The surface this nanobody covers on its target, a DUF6292 domain-containing protein from Actinomycetes, is a patch of β-strands bordered by loops, one of them rich in proline. Much of it is hydrophobic, with polar and charged residues scattered through.

Target: MPSRRPHPPLDAVWEYLAEVTGTLGVGLESCTVDQDSPVSAYVALDGEFRAHPGRDTALLWNEIHGWAAAIETHSGEDLIVVRYLGGNTIAPPAVQVAHFVKALRENADPPGRRTPPLLRPPDLAALLEGRPSAKARRPTR

Starting nanobody: QLQLVESGGGLVQAGGSMRLSCAASRNVILSYMGWHRQAPGKQRELVASILGKYTSYADSVKGRFTISRDNTKNTVYLQMNSLKVEDTAVYYCAAFDPKIWRTYWGQGTQVTVSS

Folding the sequences together gives this model.
């Protein structure tokens, strides 16, 4: 049996996703996290991207490329990345991610990159600052 | 449909060396390539990965294993030196296509290190 000791990068990823999804107005039930390397996440979104009407939308994240916006094929079996957030970090502030989504919904030529950024974190846990559990990080009302 | 094909495994004595290869069946752009292994009764673990010019290794293999990549052939290699019995496992190649956000896995190649 593998060790029961937690995987610190994975806990920190869930805490970061809680901040981002909270800012986006979606729940963690809309998220999946794949802990195989590279660590990655999927966030189902409501609404449409302006350049891709009629398509289901999602945010994608991994420890290599940071955030990406994707559309789902008509059958829902495949994803196509349409923009990468870019920048110099895989974990930008949650408001920056929300701005990216808003821009994708409002603009036919939104910001971001069409090519995957090659981001190299020094250490995923260190980048996320070994953030405490979600309850310890929970904002006061 | 993309397939990854591993080769180079087999039986080797402890202290020996072996080189694994993994080739993509089509010429597509892959950002991440890596090697994982799974010993009987254990969870699959990352052994080594390469992303552009950057490489990463599990602590248990650092200094003994070297990952390298030939982008012109979409092929990744794992050079394994100073092999130990605990390196015995099925070794799997993995690669990531960032355009469609998909990880591909090979079928695996057995490496058996005898004392």
């Amino acid at each position: 049996m593998p060790s029961r000791r937690p995987h610190p990068p994975l806990d920190a990823v869930w805490e970061y996703l809680a901040e981002v999804t909270g800012t986006l107005g979606v729940g963690l039930e809309s998220c999946t996290v794949d802990q195989d390397s590279p660590v990655s996440a999927y966030v189902a979104l409501d609404g449409e991207f302006r350049a891709h009407p009629g398509r289901d939308t999602a945010l994608l994240w991994n420890e290599i490329h940071g955030w990406a916006a994707a559309i789902e094929t008509h059958s829902g079996e495949d994803l196509i990345v349409v923009r990468y957030l870019g920048g110099n970090t895989i974990a930008p502030p949650a408001v920056q991610v929300a701005h990216f989504v808003k821009a994708l919904r409002e603009n036919a030529d939104p910001p971001g990159r069409r090519t995957p950024p090659l981001l190299r974190p020094p250490d995923l846990a260190a980048l996320l600052e070994g953030r405490p559990s979600a309850k310890a990080r929970r904002p006061t009302r | 449909q993309l397939q990854l094909v591993e080769s180079g495994g087999g039986l080797v004595q402890a202290g020996g060396s072996m080189r694994l290869s993994c080739a993509a069946s089509r010429n597509v752009i892959l950002s991440y390539m890596g090697w994982h292994r799974q010993a009987p009764g254990k969870q699959r673990e990352l052994v080594a990965s390469i992303l552009g010019k950057y490489t990463s290794y599990a602590d248990s293999v650092k200094g003994r294993f070297t990952i390298s990549r030939d982008n012109t052939k979409n092929t990744v290699y794992l050079q394994m030196n100073s092999l130990k019995v605990e390196d015995t496992a099925v070794y799997y190649c993995a690669a990531f296509d960032p355009k469609i956000w998909r990880t591909y896995w090979g079928q695996g190649t057995q490496v058996t290190v005898s004392s």

All the structures and binding effects described here come from computation rather than measurement. Residues are numbered sequentially along each chain, not by an antibody scheme. Each mutant is built on the incumbent, the best design so far, and compared with it.

## Mutant 1: K99L+W101S

Both swaps sit in the binder's CDR3. Lys99 makes a backbone-to-backbone hydrogen bond with target Val81, while Trp101 lies against target strand residues Leu60, Trp61, Asn62 and Ala68.

Following K99L+W101S, the target is predicted to be bound far worse than by the incumbent. No reliable pose emerges. Serine probably cannot fill in for the broad indole ring, though the two swaps' effects cannot be separated.

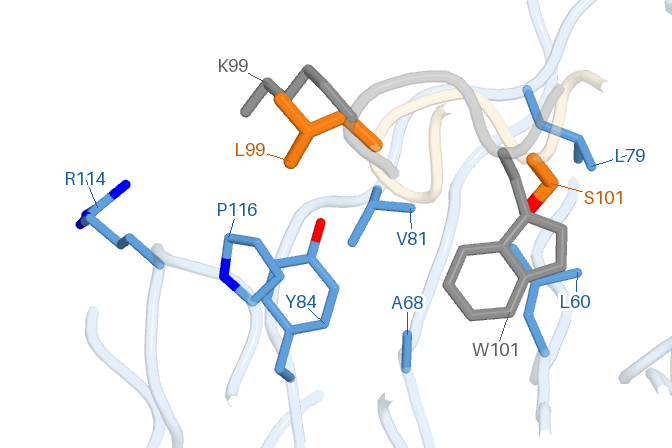
K99L+W101S overlaid on the incumbent's pose near target Leu60, Val81 and Tyr84, with old side chains gray, new ones orange and target residues blue. Each close-up shows one of several predicted models, with close polar atoms joined by dashes; the text goes by what most predictions agree on, which may be fewer bonds.

## Mutant 2: Y54W

This swap enlarges Tyr54, a CDR2 residue that only grazes target Arg120.

Predicted affinity after Y54W stands far below the incumbent's, and the nanobody cannot be placed with confidence. Tryptophan may be too bulky here, but so light a contact hardly explains the drop.

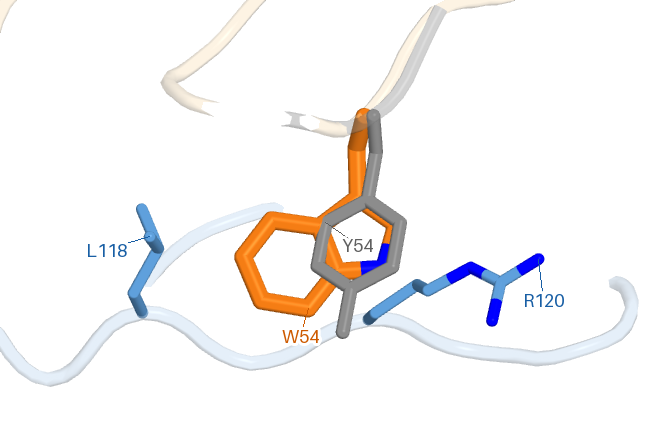
Y54W overlaid on the incumbent's pose, beside target Leu118 and Arg120.

## Mutant 3: Y32L

Leucine replaces Tyr32 of CDR1, which rests on target loop residues Pro38 and Ile64.

With Y32L, modelled binding deteriorates sharply, so the starting design stays. There is no trustworthy pose to inspect, but a branched side chain may bridge those loops less well than a flat ring.

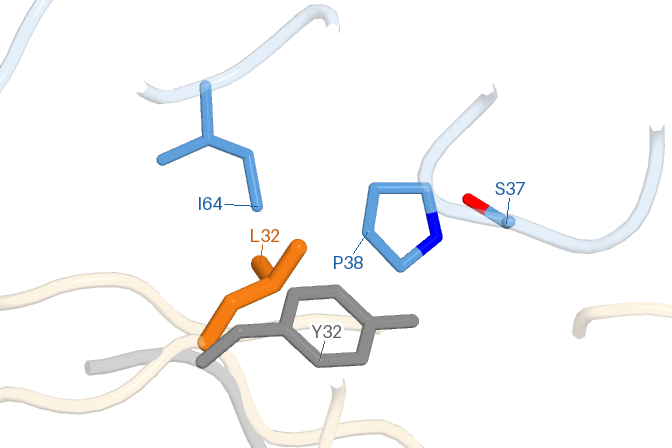
Y32L overlaid on the incumbent's pose, with target Ser37, Pro38 and Ile64.

## Mutant 4: L51I+K99Y

Leu51 in CDR2 touches target Ile64 and Leu118. Lys99 holds target Val81 through its backbone.

Relative to the incumbent, L51I+K99Y seems to strongly favor complex formation in the model, and both swaps carry forward. Ile51 contacts target Ile64 and Pro121. Tyr99 keeps the backbone bond and adds packing against target Pro116. Nearby, binder Trp101 gains target Leu79 and Tyr84, while binder Pro98 loses target His65. Aromatic rings stack well on proline, which may explain the gain, but either swap could contribute.

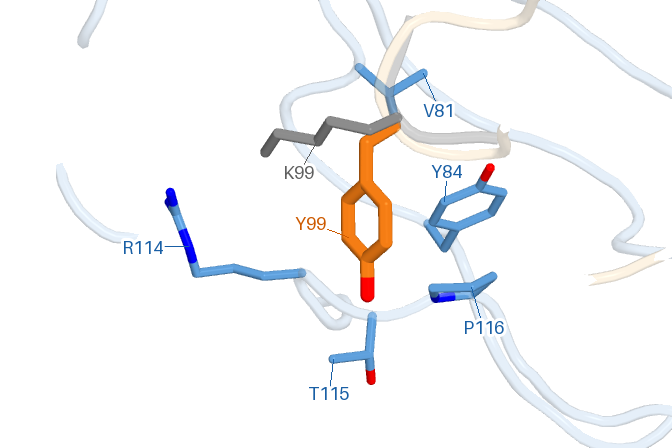
K99Y with target Val81, Thr115 and Pro116.

## Mutant 5: I100E

An acid replaces Ile100, a CDR3 residue that brushes target Leu79.

The I100E mutant is predicted to underperform the incumbent by a wide margin. Glu100 still brushes Leu79, and binder Pro98 regains target His65, so the contacts do not explain the result. A negative charge may be unwelcome beside the target's greasy Leu79 and acidic Asp78.

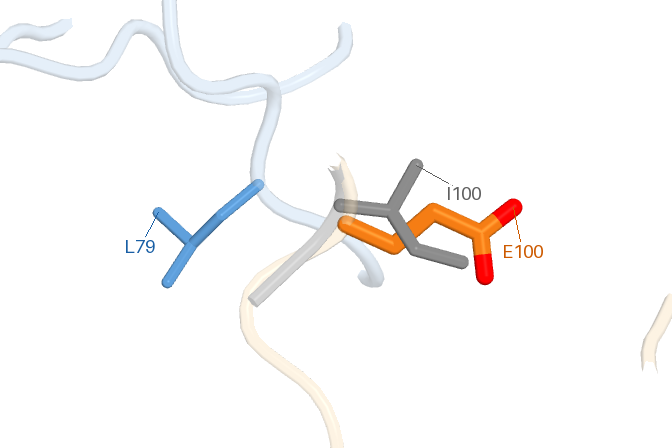
I100E next to target Leu79.

## Mutant 6: I51Y+G52Y+S56D

All three swaps fall in CDR2. Ile51 touches target Ile64 and Pro121, whereas Gly52 and Ser56 have no lasting contact.

Under I51Y+G52Y+S56D, predicted binding is better, and this becomes the incumbent. Tyr51 meets target Ile64, His65 and Leu118 and hydrogen-bonds to the backbone of target Pro117. Tyr52 also reaches Leu118, while Asp56 stays unengaged. Binder Tyr54 picks up target Leu119, though binder Ser31 loses a hydrogen bond to target His65. The new rings plausibly help by covering more of the proline-rich loop, but neither is tested alone.

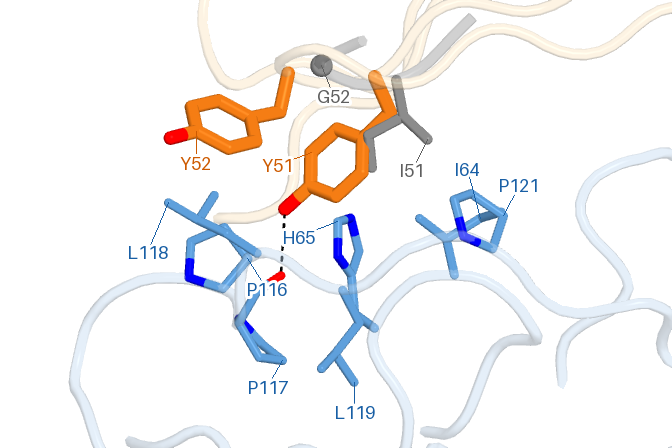
I51Y+G52Y with target Ile64, His65, Pro117 and Leu118.

## Mutant 7: Y54N+R102F

Tyr54 now lies along target Leu119, Arg120 and Pro121. In CDR3, Arg102 forms a salt bridge with target Asp78.

Following Y54N+R102F, the target is expected to be held far more weakly than by the incumbent. Asn54 only skims target Leu118, and Phe102 finds no steady partner. Binder Tyr51 loses its bond to target Pro117, although binder Tyr32 gains one to target Arg120. Giving up both ring packing and a charge pair is the likely cost.

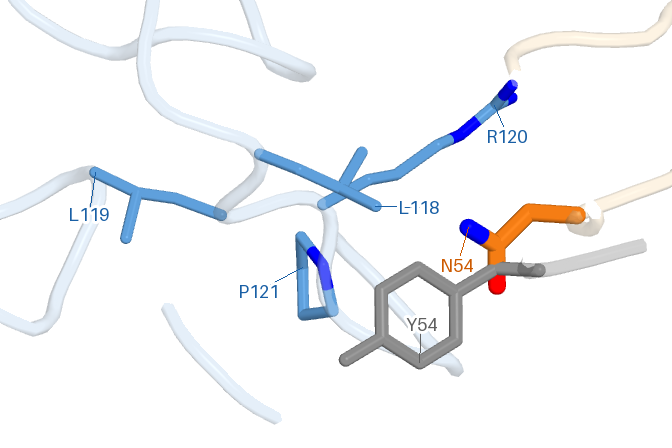
Y54N beside target Leu118, Leu119, Arg120 and Pro121.

## Mutant 8: Y51M

Methionine replaces Tyr51, which touches target Ile64, His65 and Leu118 and bonds to the target's Pro117 backbone.

Computed affinity after Y51M falls below the incumbent's. The pose shifts, putting Met51 against target Pro38, Glu63, Ile64 and Arg120. Binder Asp56 gains a salt bridge to Arg120, while binder Tyr54 leaves target Leu119. Tyrosine's rigid ring and hydroxyl seem to position CDR2 in a way flexible methionine cannot.

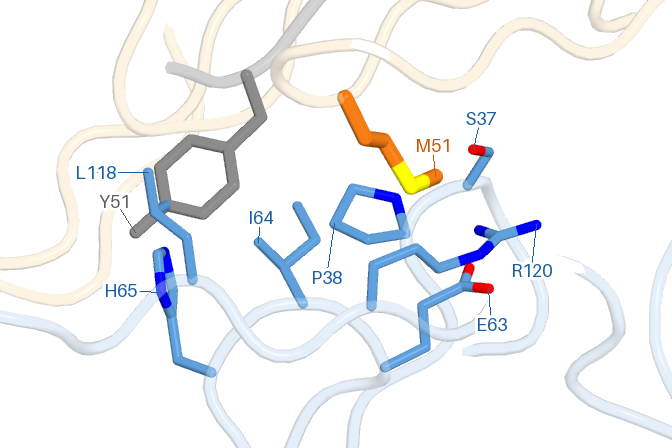
Y51M among target Pro38, Glu63, Ile64 and Arg120.

## Mutant 9: Y32L+Y54H

Two binder tyrosines change: Tyr32, on target Pro38 and Ile64, and Tyr54, on target Leu119 through Pro121.

With Y32L+Y54H, predicted binding deteriorates relative to the incumbent. Leu32 keeps both partners, but His54 settles on target Leu118 instead. Binder Tyr52 loses Leu118, and binder Tyr51 loses target Ile64 and Pro117. The CDR2 tyrosines may depend on their neighbors for placement.

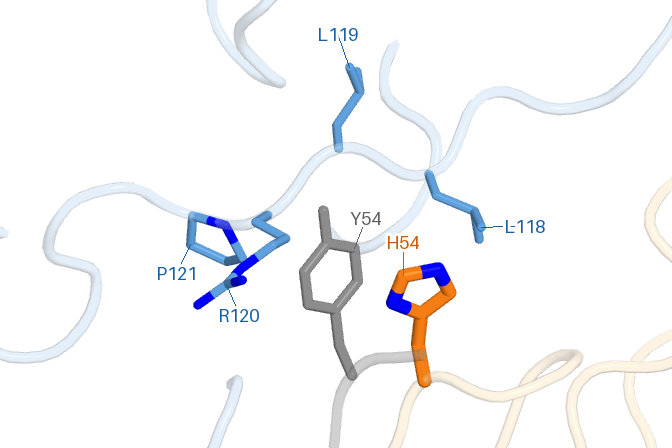
Y54H with the target stretch from Leu118 to Pro121.

## Mutant 10: Y52L+Y54I+Y99E

These tyrosines all line the target's proline-rich loop: binder Tyr52 on Leu118, Tyr54 on Leu119 through Pro121, and Tyr99 on Pro116.

Relative to the incumbent, the swaps seem to disfavor the modelled complex. Leu52 makes no stable contact, and Ile54 moves to target Leu118. Glu99 keeps the backbone bond to target Val81 but loses Pro116. Contacts also rearrange in CDR1 and the framework. Thinner aromatic cover on the loop is a reasonable explanation.

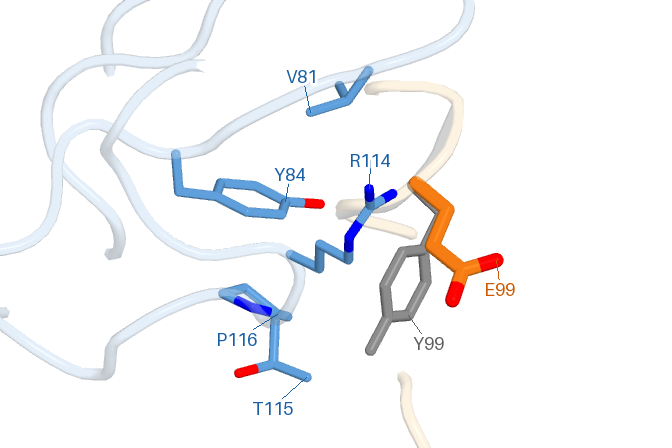
Y99E near target Val81, Arg114 and Pro116.

## Mutant 11: Y51R+Y54R+Y99I

Arginines replace Tyr51, which spans target Ile64, His65 and Leu118, and Tyr54, beside target Arg120. Isoleucine replaces Tyr99, on target Pro116.

This set is computed to underperform the incumbent badly, and it yields no dependable pose. Extra positive charge probably suits neither the hydrophobic surface nor Arg120, though three rings also disappear at once.

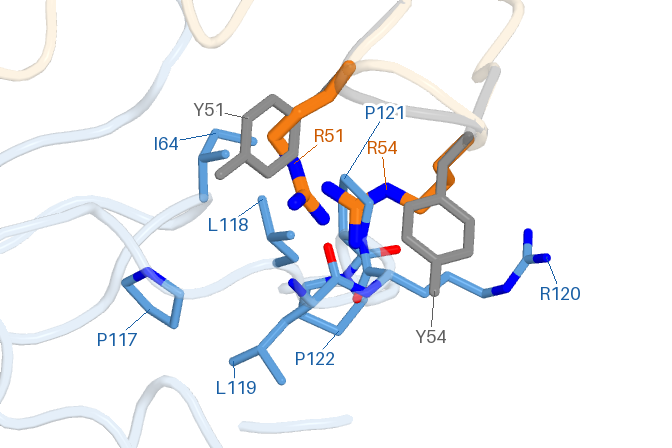
Y51R+Y54R overlaid on the incumbent's pose, near target Ile64, Leu118 and Arg120.

## Mutant 12: P98S+Y99S+W101F

Binder Pro98 and Tyr99 both touch target Pro116, and their backbones bond to target Tyr84 and Val81 respectively. Trp101 covers target Leu60, Trp61, Asn62, Leu79, Val81 and Tyr84.

Under these swaps, predicted binding is far worse. The serines make hydrogen bonds, Ser98 to target His65 and Tyr84, and Ser99 through its backbone to target Val81 and Tyr84, but neither holds Pro116. Phe101 reaches only target Ser40, Leu60 and Leu79. Added polar contacts apparently fail to repay the lost packing.

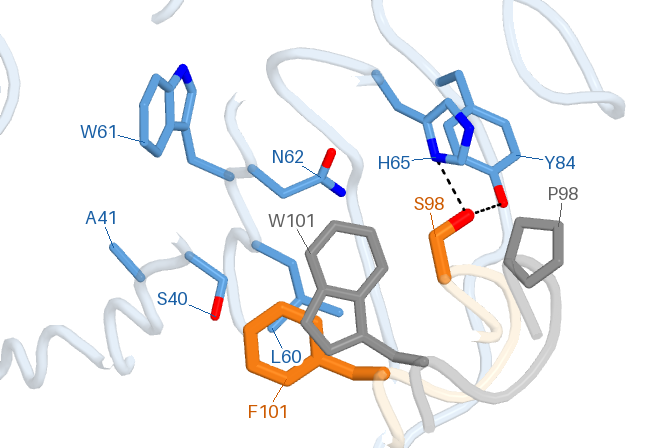
P98S+W101F with target Leu60, Asn62, His65 and Tyr84.

## Mutant 13: Y32L+P98L

Leucines replace Tyr32, on target Pro38 and Ile64, and Pro98, which contacts target Tyr84 and Pro116.

Following Y32L+P98L, the target is predicted to be bound much less well than by the incumbent. The pose is uncertain. Y32L was already costly alone in the starting design, and removing proline may also loosen CDR3.

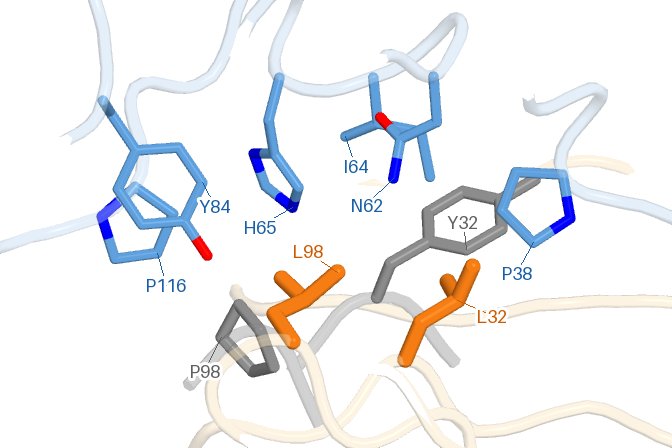
Y32L+P98L with target Pro38, Ile64, Tyr84 and Pro116.

## Mutant 14: I100M+W101L

Ile100 has only a glancing contact with target Leu79, while Trp101 spreads across the target's strands.

Expected affinity after I100M+W101L stands far below the incumbent's, with no convincing pose. Leucine is probably too small to replace the indole. That fits the other mutants lacking Trp101, although none changes it alone.

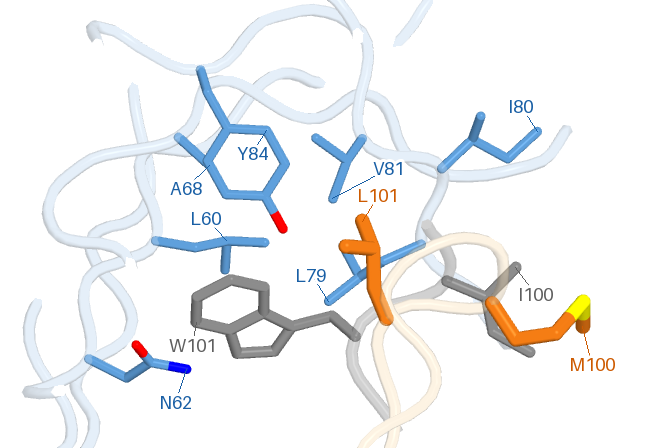
I100M+W101L overlaid on the incumbent's pose, with target Leu60, Leu79, Val81 and Tyr84.

## Mutant 15: Y52S+Y54L+F96Y

Tyr52 and Tyr54 together cover target Leu118 through Pro121, and Phe96 in CDR3 leans on target His65.

With these swaps, computed binding deteriorates steeply, and no clear placement emerges. Losing two CDR2 rings could be responsible, as could the added hydroxyl at binder position 96.

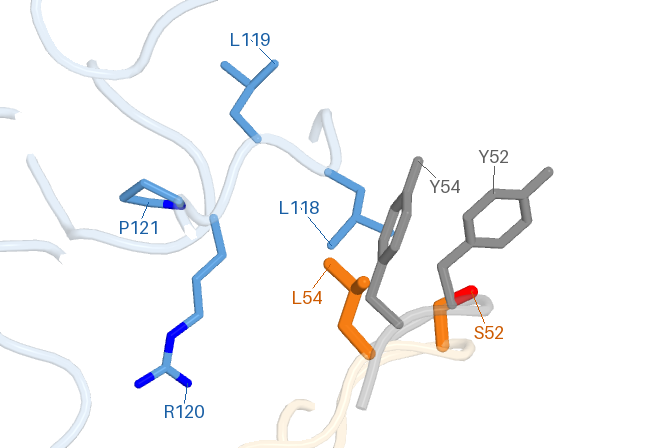
Y52S+Y54L beside target Leu118 through Pro121.

## Mutant 16: Y32L+Y52E+Y54L

The same CDR2 pair on the proline-rich loop changes, now alongside Tyr32, the partner of target Pro38 and Ile64.

Relative to the incumbent, this combination is predicted to strongly disfavor complex formation. In a shifted pose, Leu32 keeps only Ile64, Glu52 is unengaged, and Leu54 just grazes target Leu118. Binder Tyr51 trades target Ile64 and Pro117 for Pro116. A salt bridge from binder Asp56 to target Arg120 appears again, seemingly too little to offset the missing rings.

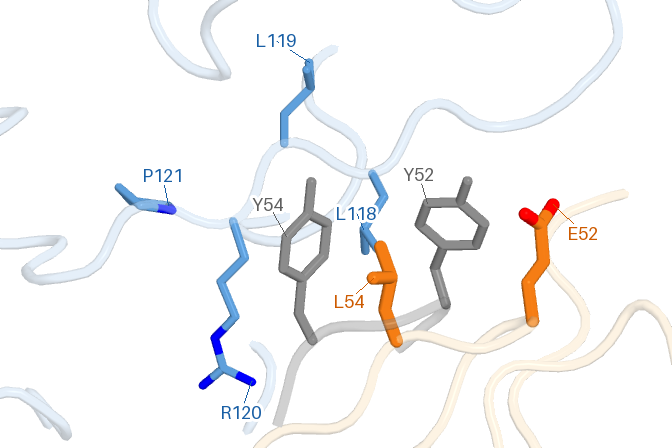
Y52E+Y54L with target Leu118, Leu119, Arg120 and Pro121.

## Mutant 17: Y99F

This swap removes the hydroxyl from Tyr99, whose ring sits on target Pro116 and whose backbone pairs with target Val81.

Under Y99F, modelled binding is better, and the swap is kept. Phe99 retains both contacts and adds target Thr115. The ring appears to be the useful part, and it may settle closer without a polar tip.

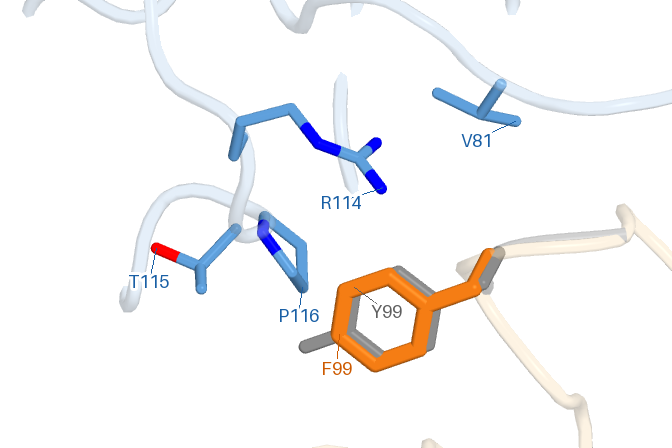
Y99F with target Val81, Arg114, Thr115 and Pro116.

## What this target wants

The best design is mutant 17, which carries L51Y+G52Y+S56D+K99F relative to the start. It is predicted to bind far better than the start, with a confidently modelled interface.

Final nanobody: QLQLVESGGGLVQAGGSMRLSCAASRNVILSYMGWHRQAPGKQRELVASIYYKYTDYADSVKGRFTISRDNTKNTVYLQMNSLKVEDTAVYYCAAFDPFIWRTYWGQGTQVTVSS

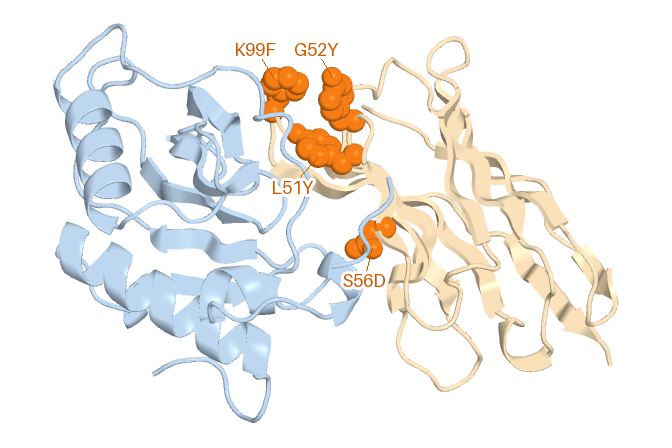
The final complex, with the target pale blue, the binder pale orange and side chains that differ from the start as orange spheres.

The predictions favor a binder that lays aromatic rings over both the strands and the proline-rich loop. In CDR3, that means tryptophan at 101 across the strands, with proline at 98 and a ring at 99, preferably phenylalanine, against target Pro116. Backbone bonds to target Val81 and Tyr84 support this arrangement, flanked by binder Phe96 on target His65 and binder Arg102 paired with target Asp78.

In CDR2, the favored set is tyrosine at 51, 52 and 54, following the target from Pro117 to Pro121, with Tyr51 supplying hydrogen bonds as well as packing. In CDR1, Tyr32 bridges target Pro38 and Ile64. Single swaps support the choices at binder positions 32, 51, 54 and 99, while the others rest on combined swaps.

The predictions argue against trading these rings for small, aliphatic or charged side chains, even when new polar contacts appear. They also advise care where contact looks light: avoid tryptophan at 54 and glutamate at 100.